# Editing a minibinder against a PqqD family protein

The surface this binder covers has two adjoining parts: a group of helices, and a small sheet with an exposed edge. It belongs to a PqqD family protein from Zetaproteobacteria. The 81-residue minibinder starts with its first helix against the target's helices and its third strand along the sheet's edge.

Target: MSETFEIIVPEYPKRVDRLVCEELEEMGSYVYIHEDNGTTVTLNPTASAVFDMCDGEHRAEDMAGLIAETLGVEHAVALRDVNDVLAELSGFGFFQN

Starting binder: MDLSKLSKKELRELAKKKLKKQASMSKKEKKENIEREKKLAKKLGAEFKKIGIEVDENGEIVYDFGEVIKVKNAEALFAAQ

All structures and outcomes here come from computation rather than experiment. Each step edits the running best, and its edits carry forward only if predicted binding improves. Edited residues always belong to the binder.

## Step 1: Gln22 to Glu, Glu67 to Asn

The sequence containing Glu22 and Asn67 is predicted to bind more loosely. Glu22 keeps target Pro45 and adds Asn44, but the shorter Asn67 lets go of Asn44, a possible source of the loss.

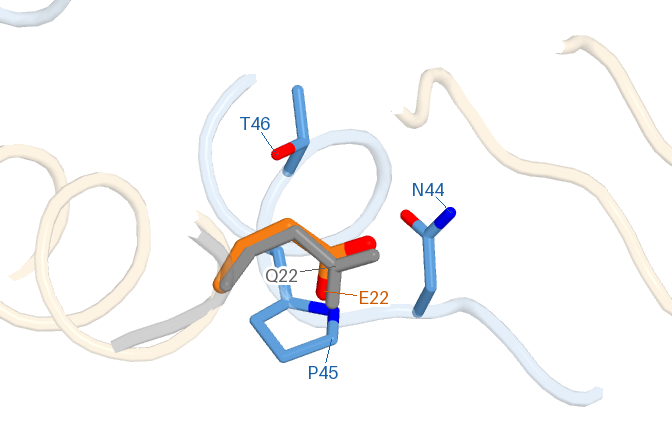
Gln22 to Glu near target Asn44, Pro45 and Thr46, with the old side chain gray, the new one orange and target residues blue. Here and below, any dashes link polar atoms that lie close in one sampled model; the text goes by what most predictions agree on, which may be fewer bonds.

## Step 2: Arg12 to Pro, Val55 to Leu

For this variant, we'd expect binding on par with the running best's. Proline gives up arginine's hydrogen bond to target His58 and most of its contact with Leu66, while position 55 stays off the interface. New contacts elsewhere may compensate.

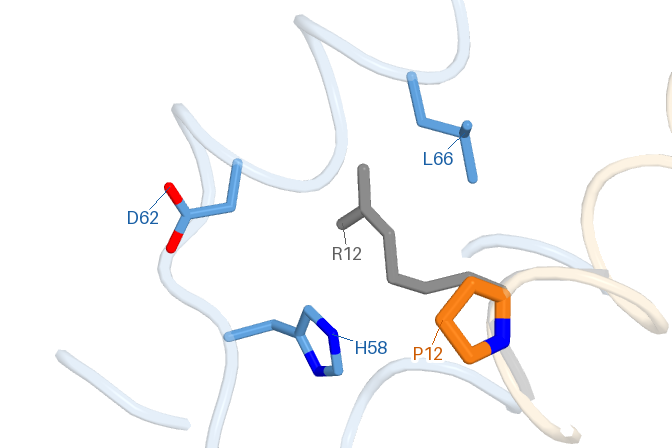
Arg12 to Pro beside target His58, Asp62 and Leu66.

## Step 3: Met1 to Ile, Val68 to Leu

In simulations, the Ile1 and Leu68 variant is predicted to bind far less favorably. Met1 had a backbone hydrogen bond to target Cys21, and Val68 lay against target Val41, Leu43 and Phe92. The variant has no reliable placement, so contacts cannot explain the drop.

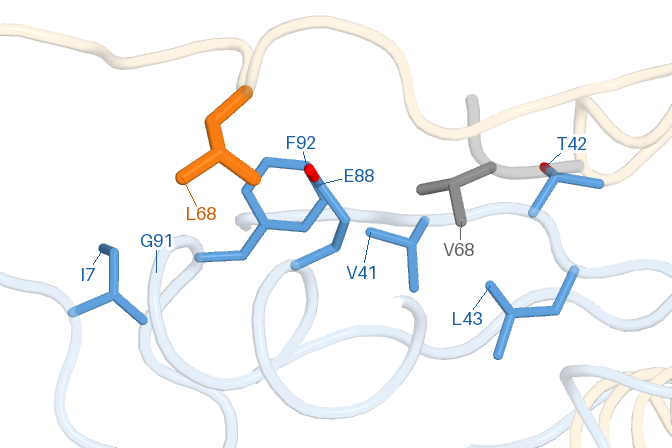
Val68 to Leu, overlaid on the earlier pose, near target Val41, Leu43 and Phe92.

## Step 4: Lys8 to Arg, Lys16 to Val

With Arg8 and Val16, the predicted grip is much looser. The lysines had reached target Glu57, His58 and Leu66. Valine is less suited to a helix, but the docking is too uncertain to blame either edit.

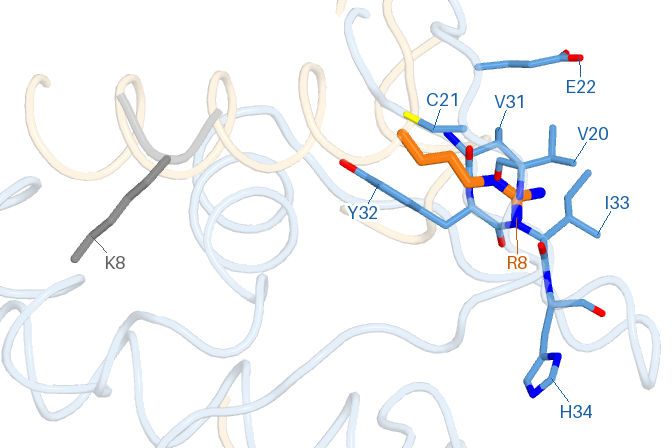
Lys8 to Arg, overlaid on the earlier pose, with target Cys21, Glu22 and Tyr32.

## Step 5: Leu11 to Ile, Lys20 to Asp

With Ile11 and Asp20 in place, the binder is expected to bind far worse. Leu11 had rested on target Asp55, and Lys20 on target Thr70. Both replacements favor helices less, though no trustworthy complex emerges to test that explanation.

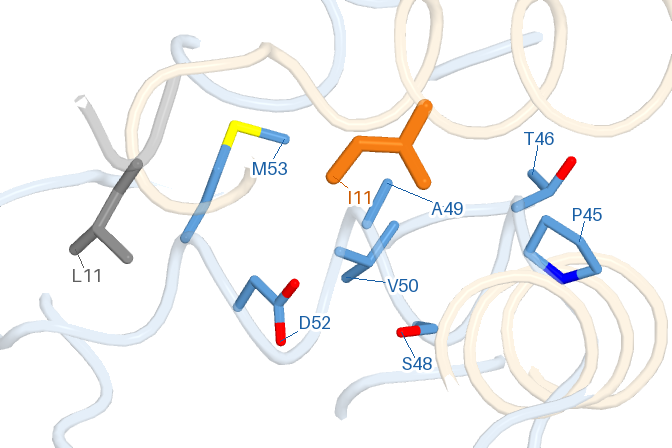
Leu11 to Ile, overlaid on the earlier pose, near target Ala49, Asp52 and Met53.

## Step 6: Phe65 to Gln, Lys70 to Val

The sequence containing Gln65 and Val70 is predicted to bind much more loosely. The binder shifts: position 65 loses its backbone hydrogen bond to target Asn44 and its packing on Thr46, and position 70 leaves target Phe92. Polar glutamine may be a poor substitute for the ring.

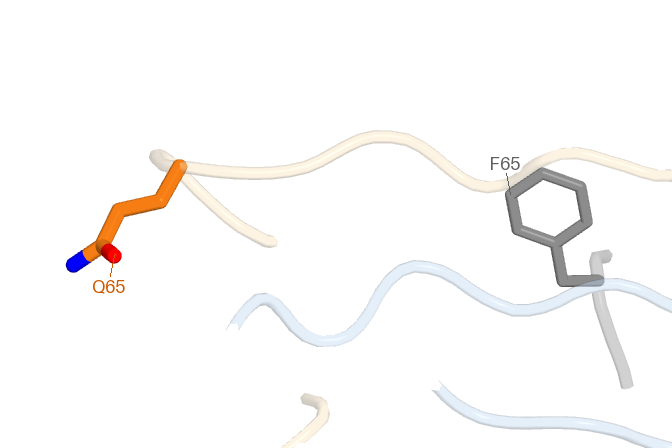
Phe65 to Gln, with the old binder overlaid on the new pose and no target residue close enough to draw.

## Step 7: Asn33 to Phe, Phe65 to Asn

For Phe33 with Asn65, we'd expect far weaker binding. Asn33 had only brushed target Glu26 and Met27. The new arrangement is uncertain, but a second failure with a polar residue at 65 suggests that phenylalanine matters.

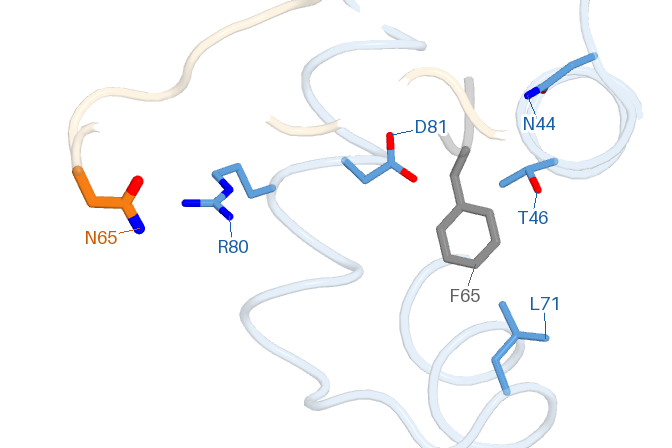
Phe65 to Asn, overlaid on the earlier pose, near target Asn44, Thr46 and Asp81.

## Step 8: Leu3 to Ile, Glu67 to Trp

In simulations, the Ile3 and Trp67 variant is predicted to bind more favorably, and it becomes the running best. Ile3 keeps leucine's partners, target Arg15 and Asp52. Where glutamate touched only target Asn44, tryptophan spreads over Ser29, Thr42, Leu43 and Asn44, and its backbone hydrogen-bonds to Asn44. That broad coverage is the likelier source of the gain.

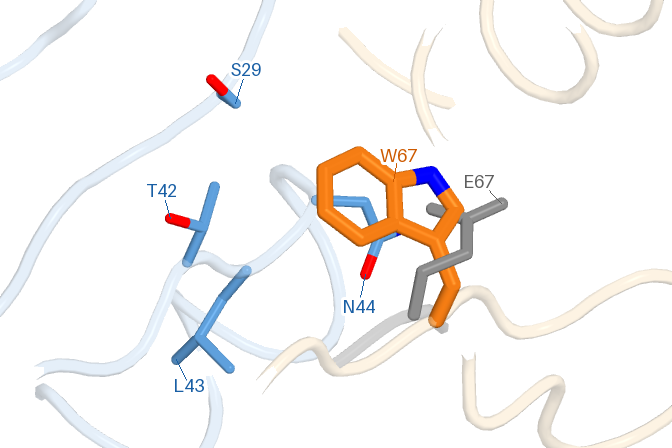
Glu67 to Trp against target Ser29, Thr42, Leu43 and Asn44.

## Step 9: Gly66 to Gln, Leu77 to Ser

With Gln66 and Ser77, the modelled grip is looser. Gln66 gains packing and a backbone hydrogen bond at target Asn44, but small, polar Ser77 abandons target Val31. Losing that hydrophobic contact may outweigh the gain.

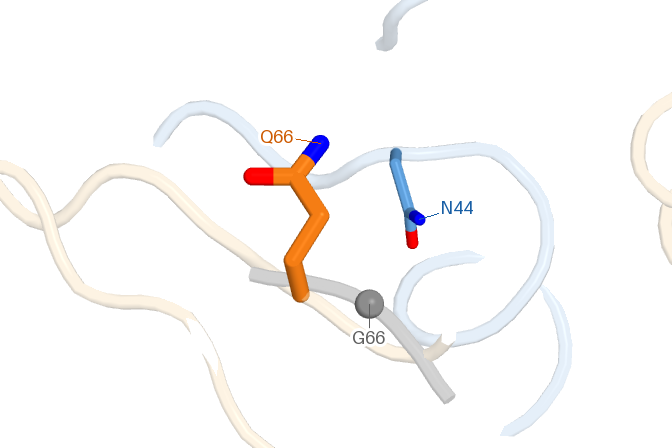
Gly66 to Gln beside target Asn44.

## Step 10: Ile51 to Asp, Glu54 to Asp

With both aspartates in place, the binder is expected to bind worse. Ile51 had nestled against target Asp81, Asp84 and Val85, whereas Asp51 puts a negative charge near Asp84. The shorter Asp54 loses the salt bridge to target Arg80. Either could hurt.

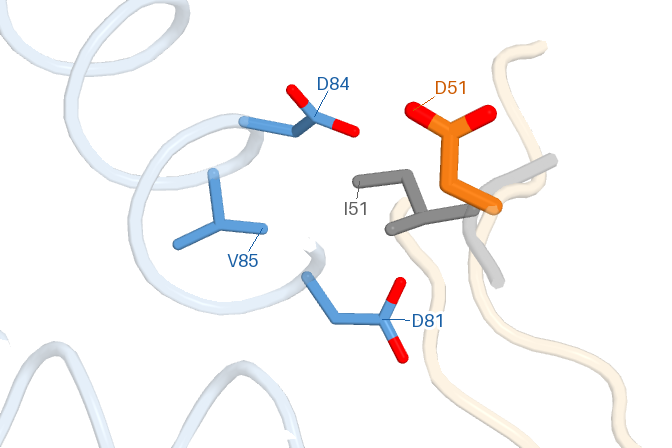
Ile51 to Asp near target Asp81, Asp84 and Val85.

## Step 11: Val68 to Leu, Ile69 to Phe

The sequence containing Leu68 and Phe69 is predicted to bind more tightly, and both edits carry forward. Leu68 keeps target Leu43 and Phe92 and also reaches Glu88. Phe69 retains the backbone hydrogen bond to target Thr42 and adds packing there. Leu68 also appeared in step 3, so that failure probably reflects its partner edit or the earlier background.

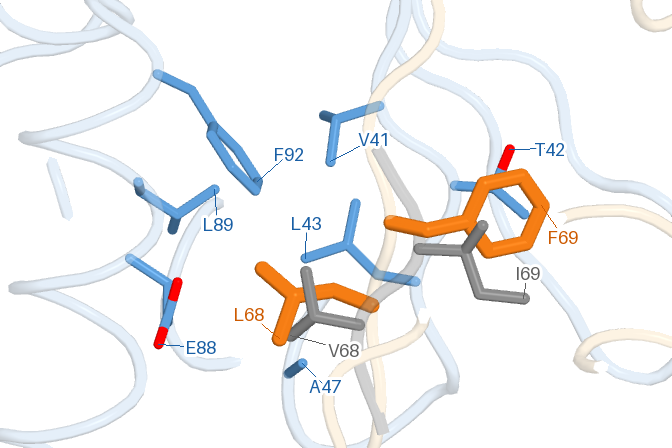
Val68 to Leu and Ile69 to Phe near target Thr42, Leu43, Glu88 and Phe92.

## Step 12: Lys18 to Tyr, Leu68 to Tyr

For the double tyrosine variant, we'd expect far weaker binding. Tyr18 preserves lysine's packing but loses its hydrogen bonds to target Tyr32 and Ser48 and its salt bridge to Asp52. Tyr68 adds a hydrogen bond to target Glu88, so position 18 is the more obvious suspect.

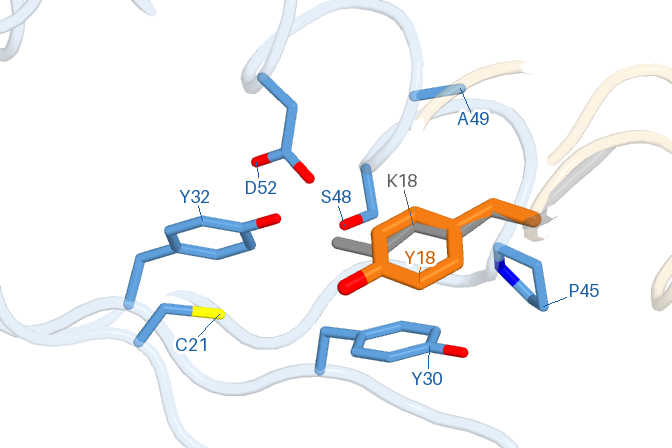
Lys18 to Tyr among target Tyr30, Tyr32, Ser48 and Asp52.

## Step 13: Ile3 to Ser, Glu37 to Arg

In simulations, the Ser3 and Arg37 variant is predicted to bind far less favorably. Ser3 trades packing on target Arg15 and Tyr32 for a hydrogen bond to Arg15, while Arg37 settles on target Met27. Binder Met1 also releases target Cys21, suggesting that this end of the chain loosens.

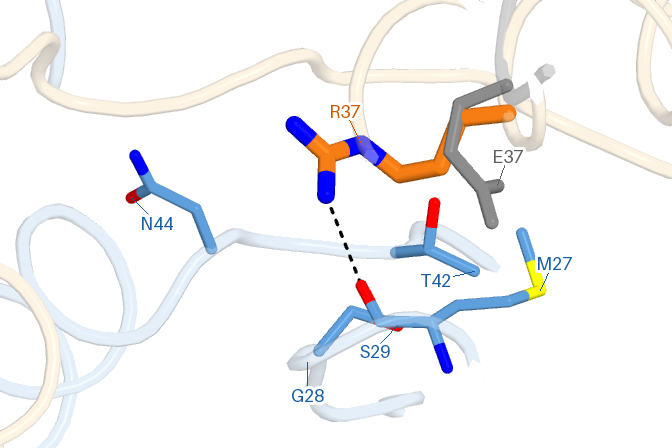
Glu37 to Arg near target Met27, Ser29 and Thr42.

## Step 14: Gly66 to Tyr, Leu68 to Trp, Phe69 to Thr, Phe78 to Val

With these four edits, the predicted grip is much looser. Tyr66 gains a backbone hydrogen bond to target Asn44. Trp68 leaves target Leu43, Glu88 and Phe92 and takes over position 69's bond to Thr42, as though the strand has slipped. Thr69 makes only glancing contact, and Val78 loses target Leu24 and Ile33.

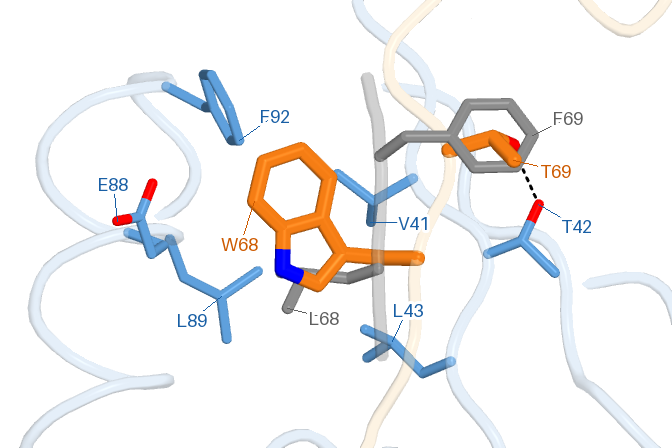
Leu68 to Trp and Phe69 to Thr near target Thr42, Leu43 and Phe92.

## Step 15: Leu19 to Gln, Leu68 to His

With Gln19 and His68 in place, the binder is expected to bind worse. Gln19 hydrogen-bonds to target Thr70 but loses Thr46, Ala49 and Leu71, while His68 keeps leucine's partners. Both put polar groups against largely hydrophobic patches, a plausible cost.

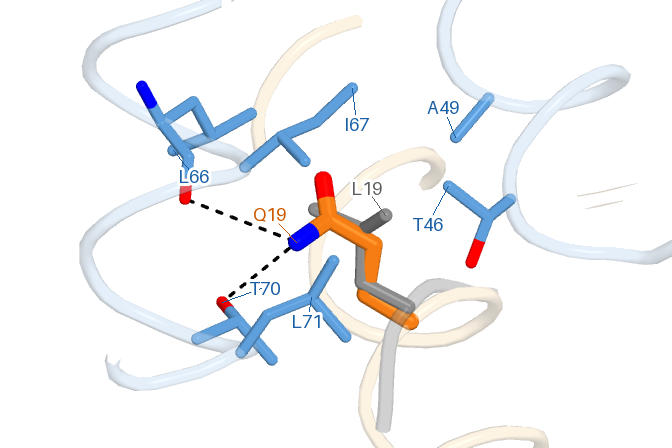
Leu19 to Gln among target Thr46, Ala49, Ile67, Thr70 and Leu71.

## Step 16: Lys18 to Glu, Gly66 to Thr, Lys70 to Ala, Phe78 to Leu

The sequence containing these edits is predicted to bind much more loosely. Glu18 replaces the salt bridge to target Asp52 with likely repulsion. Ala70 loses target Thr39, Phe92 and Phe94, and Leu78 only grazes the target. New backbone bonds, from Thr66 to target Asn44 and Ala70 to target Thr40, apparently cannot compensate.

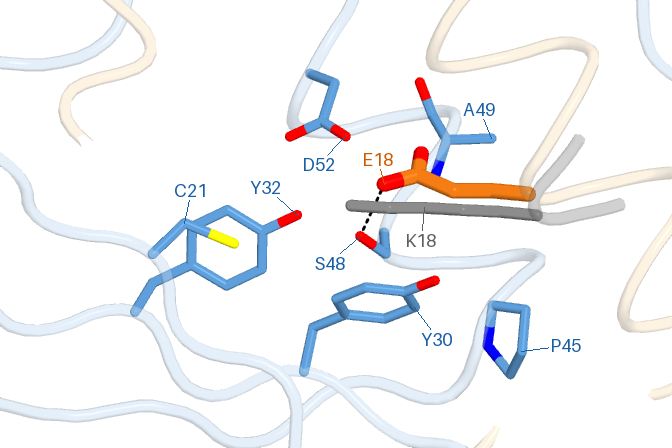
Lys18 to Glu near target Tyr32, Ser48 and Asp52.

## Step 17: Trp67 to Phe, Lys70 to Glu

For Phe67 with Glu70, we'd expect weaker binding. The smaller ring keeps target Ser29 and Asn44 but no longer covers Thr42 and Leu43. Glu70 holds target Thr39 and Phe92 and loses Phe94. Either loss could contribute.

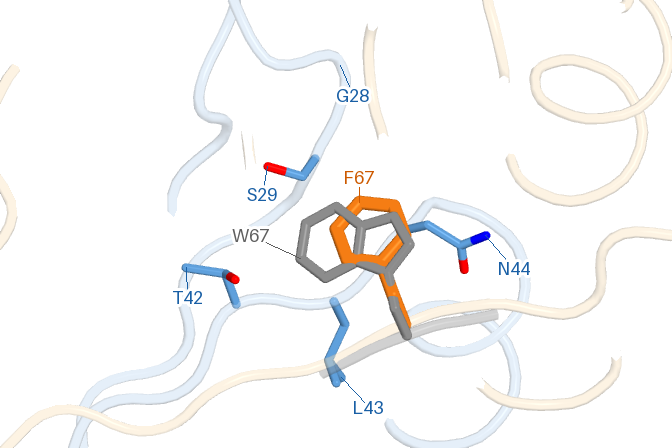
Trp67 to Phe beside target Ser29, Thr42, Leu43 and Asn44.

## Step 18: Asn33 to Gln, Glu47 to Lys, Lys70 to Glu, Asn73 to Asp

In simulations, this variant is predicted to bind more favorably, and all four edits are kept. The longer Gln33 turns a faint touch into hydrogen bonds with the backbone of target Met27 and Gly28, a plausible contributor. Lys47 and Asp73 have no lasting target contact. Glu70 behaves as in step 17, which points toward Phe67 as the problem there.

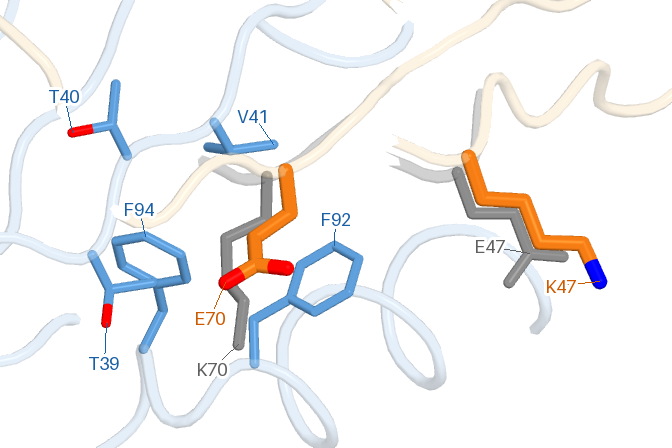
Lys70 to Glu and Glu47 to Lys, with target Thr39, Phe92 and Phe94.

## What this target wants

The best design combines steps 8, 11 and 18. It is predicted to bind far better than the start, with a confidently modelled interface.

Final binder: MDISKLSKKELRELAKKKLKKQASMSKKEKKEQIEREKKLAKKLGAKFKKIGIEVDENGEIVYDFGWLFEVKDAEALFAAQ

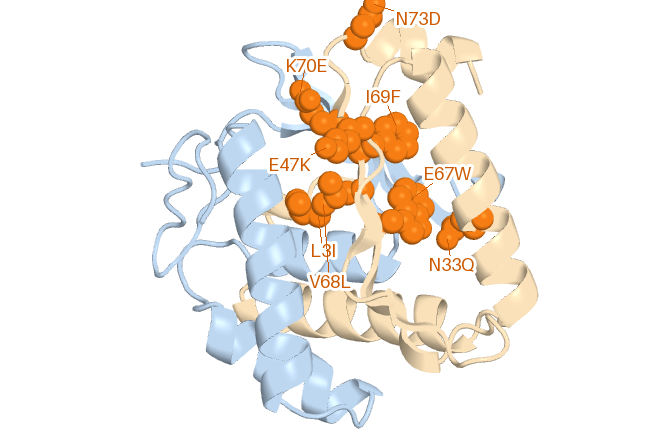
The final complex, with the target pale blue, the binder pale orange and changed side chains as orange spheres.

Edits always came in groups, so individual preferences are inferences. Along the target's sheet, the predictions favor a backbone-paired strand with large hydrophobic side chains: Phe65, Trp67, Leu68 and Phe69. Position 68 seems to suit leucine better than aromatic residues, and position 70 accepts lysine or glutamate.

Against the target's helices, they favor positive Lys18 facing target Asp52, hydrophobic Leu19 and Ile51, and Glu54 reaching target Arg80. Around the rim, they favor hydrophobic binder residues at 3, 77 and 78, and Gln33 reaching the target's backbone.

The predictions disfavor negative charges beside target Asp52 or Asp84, polar replacements at binder positions 19 and 65, and trading broad packing for an isolated hydrogen bond.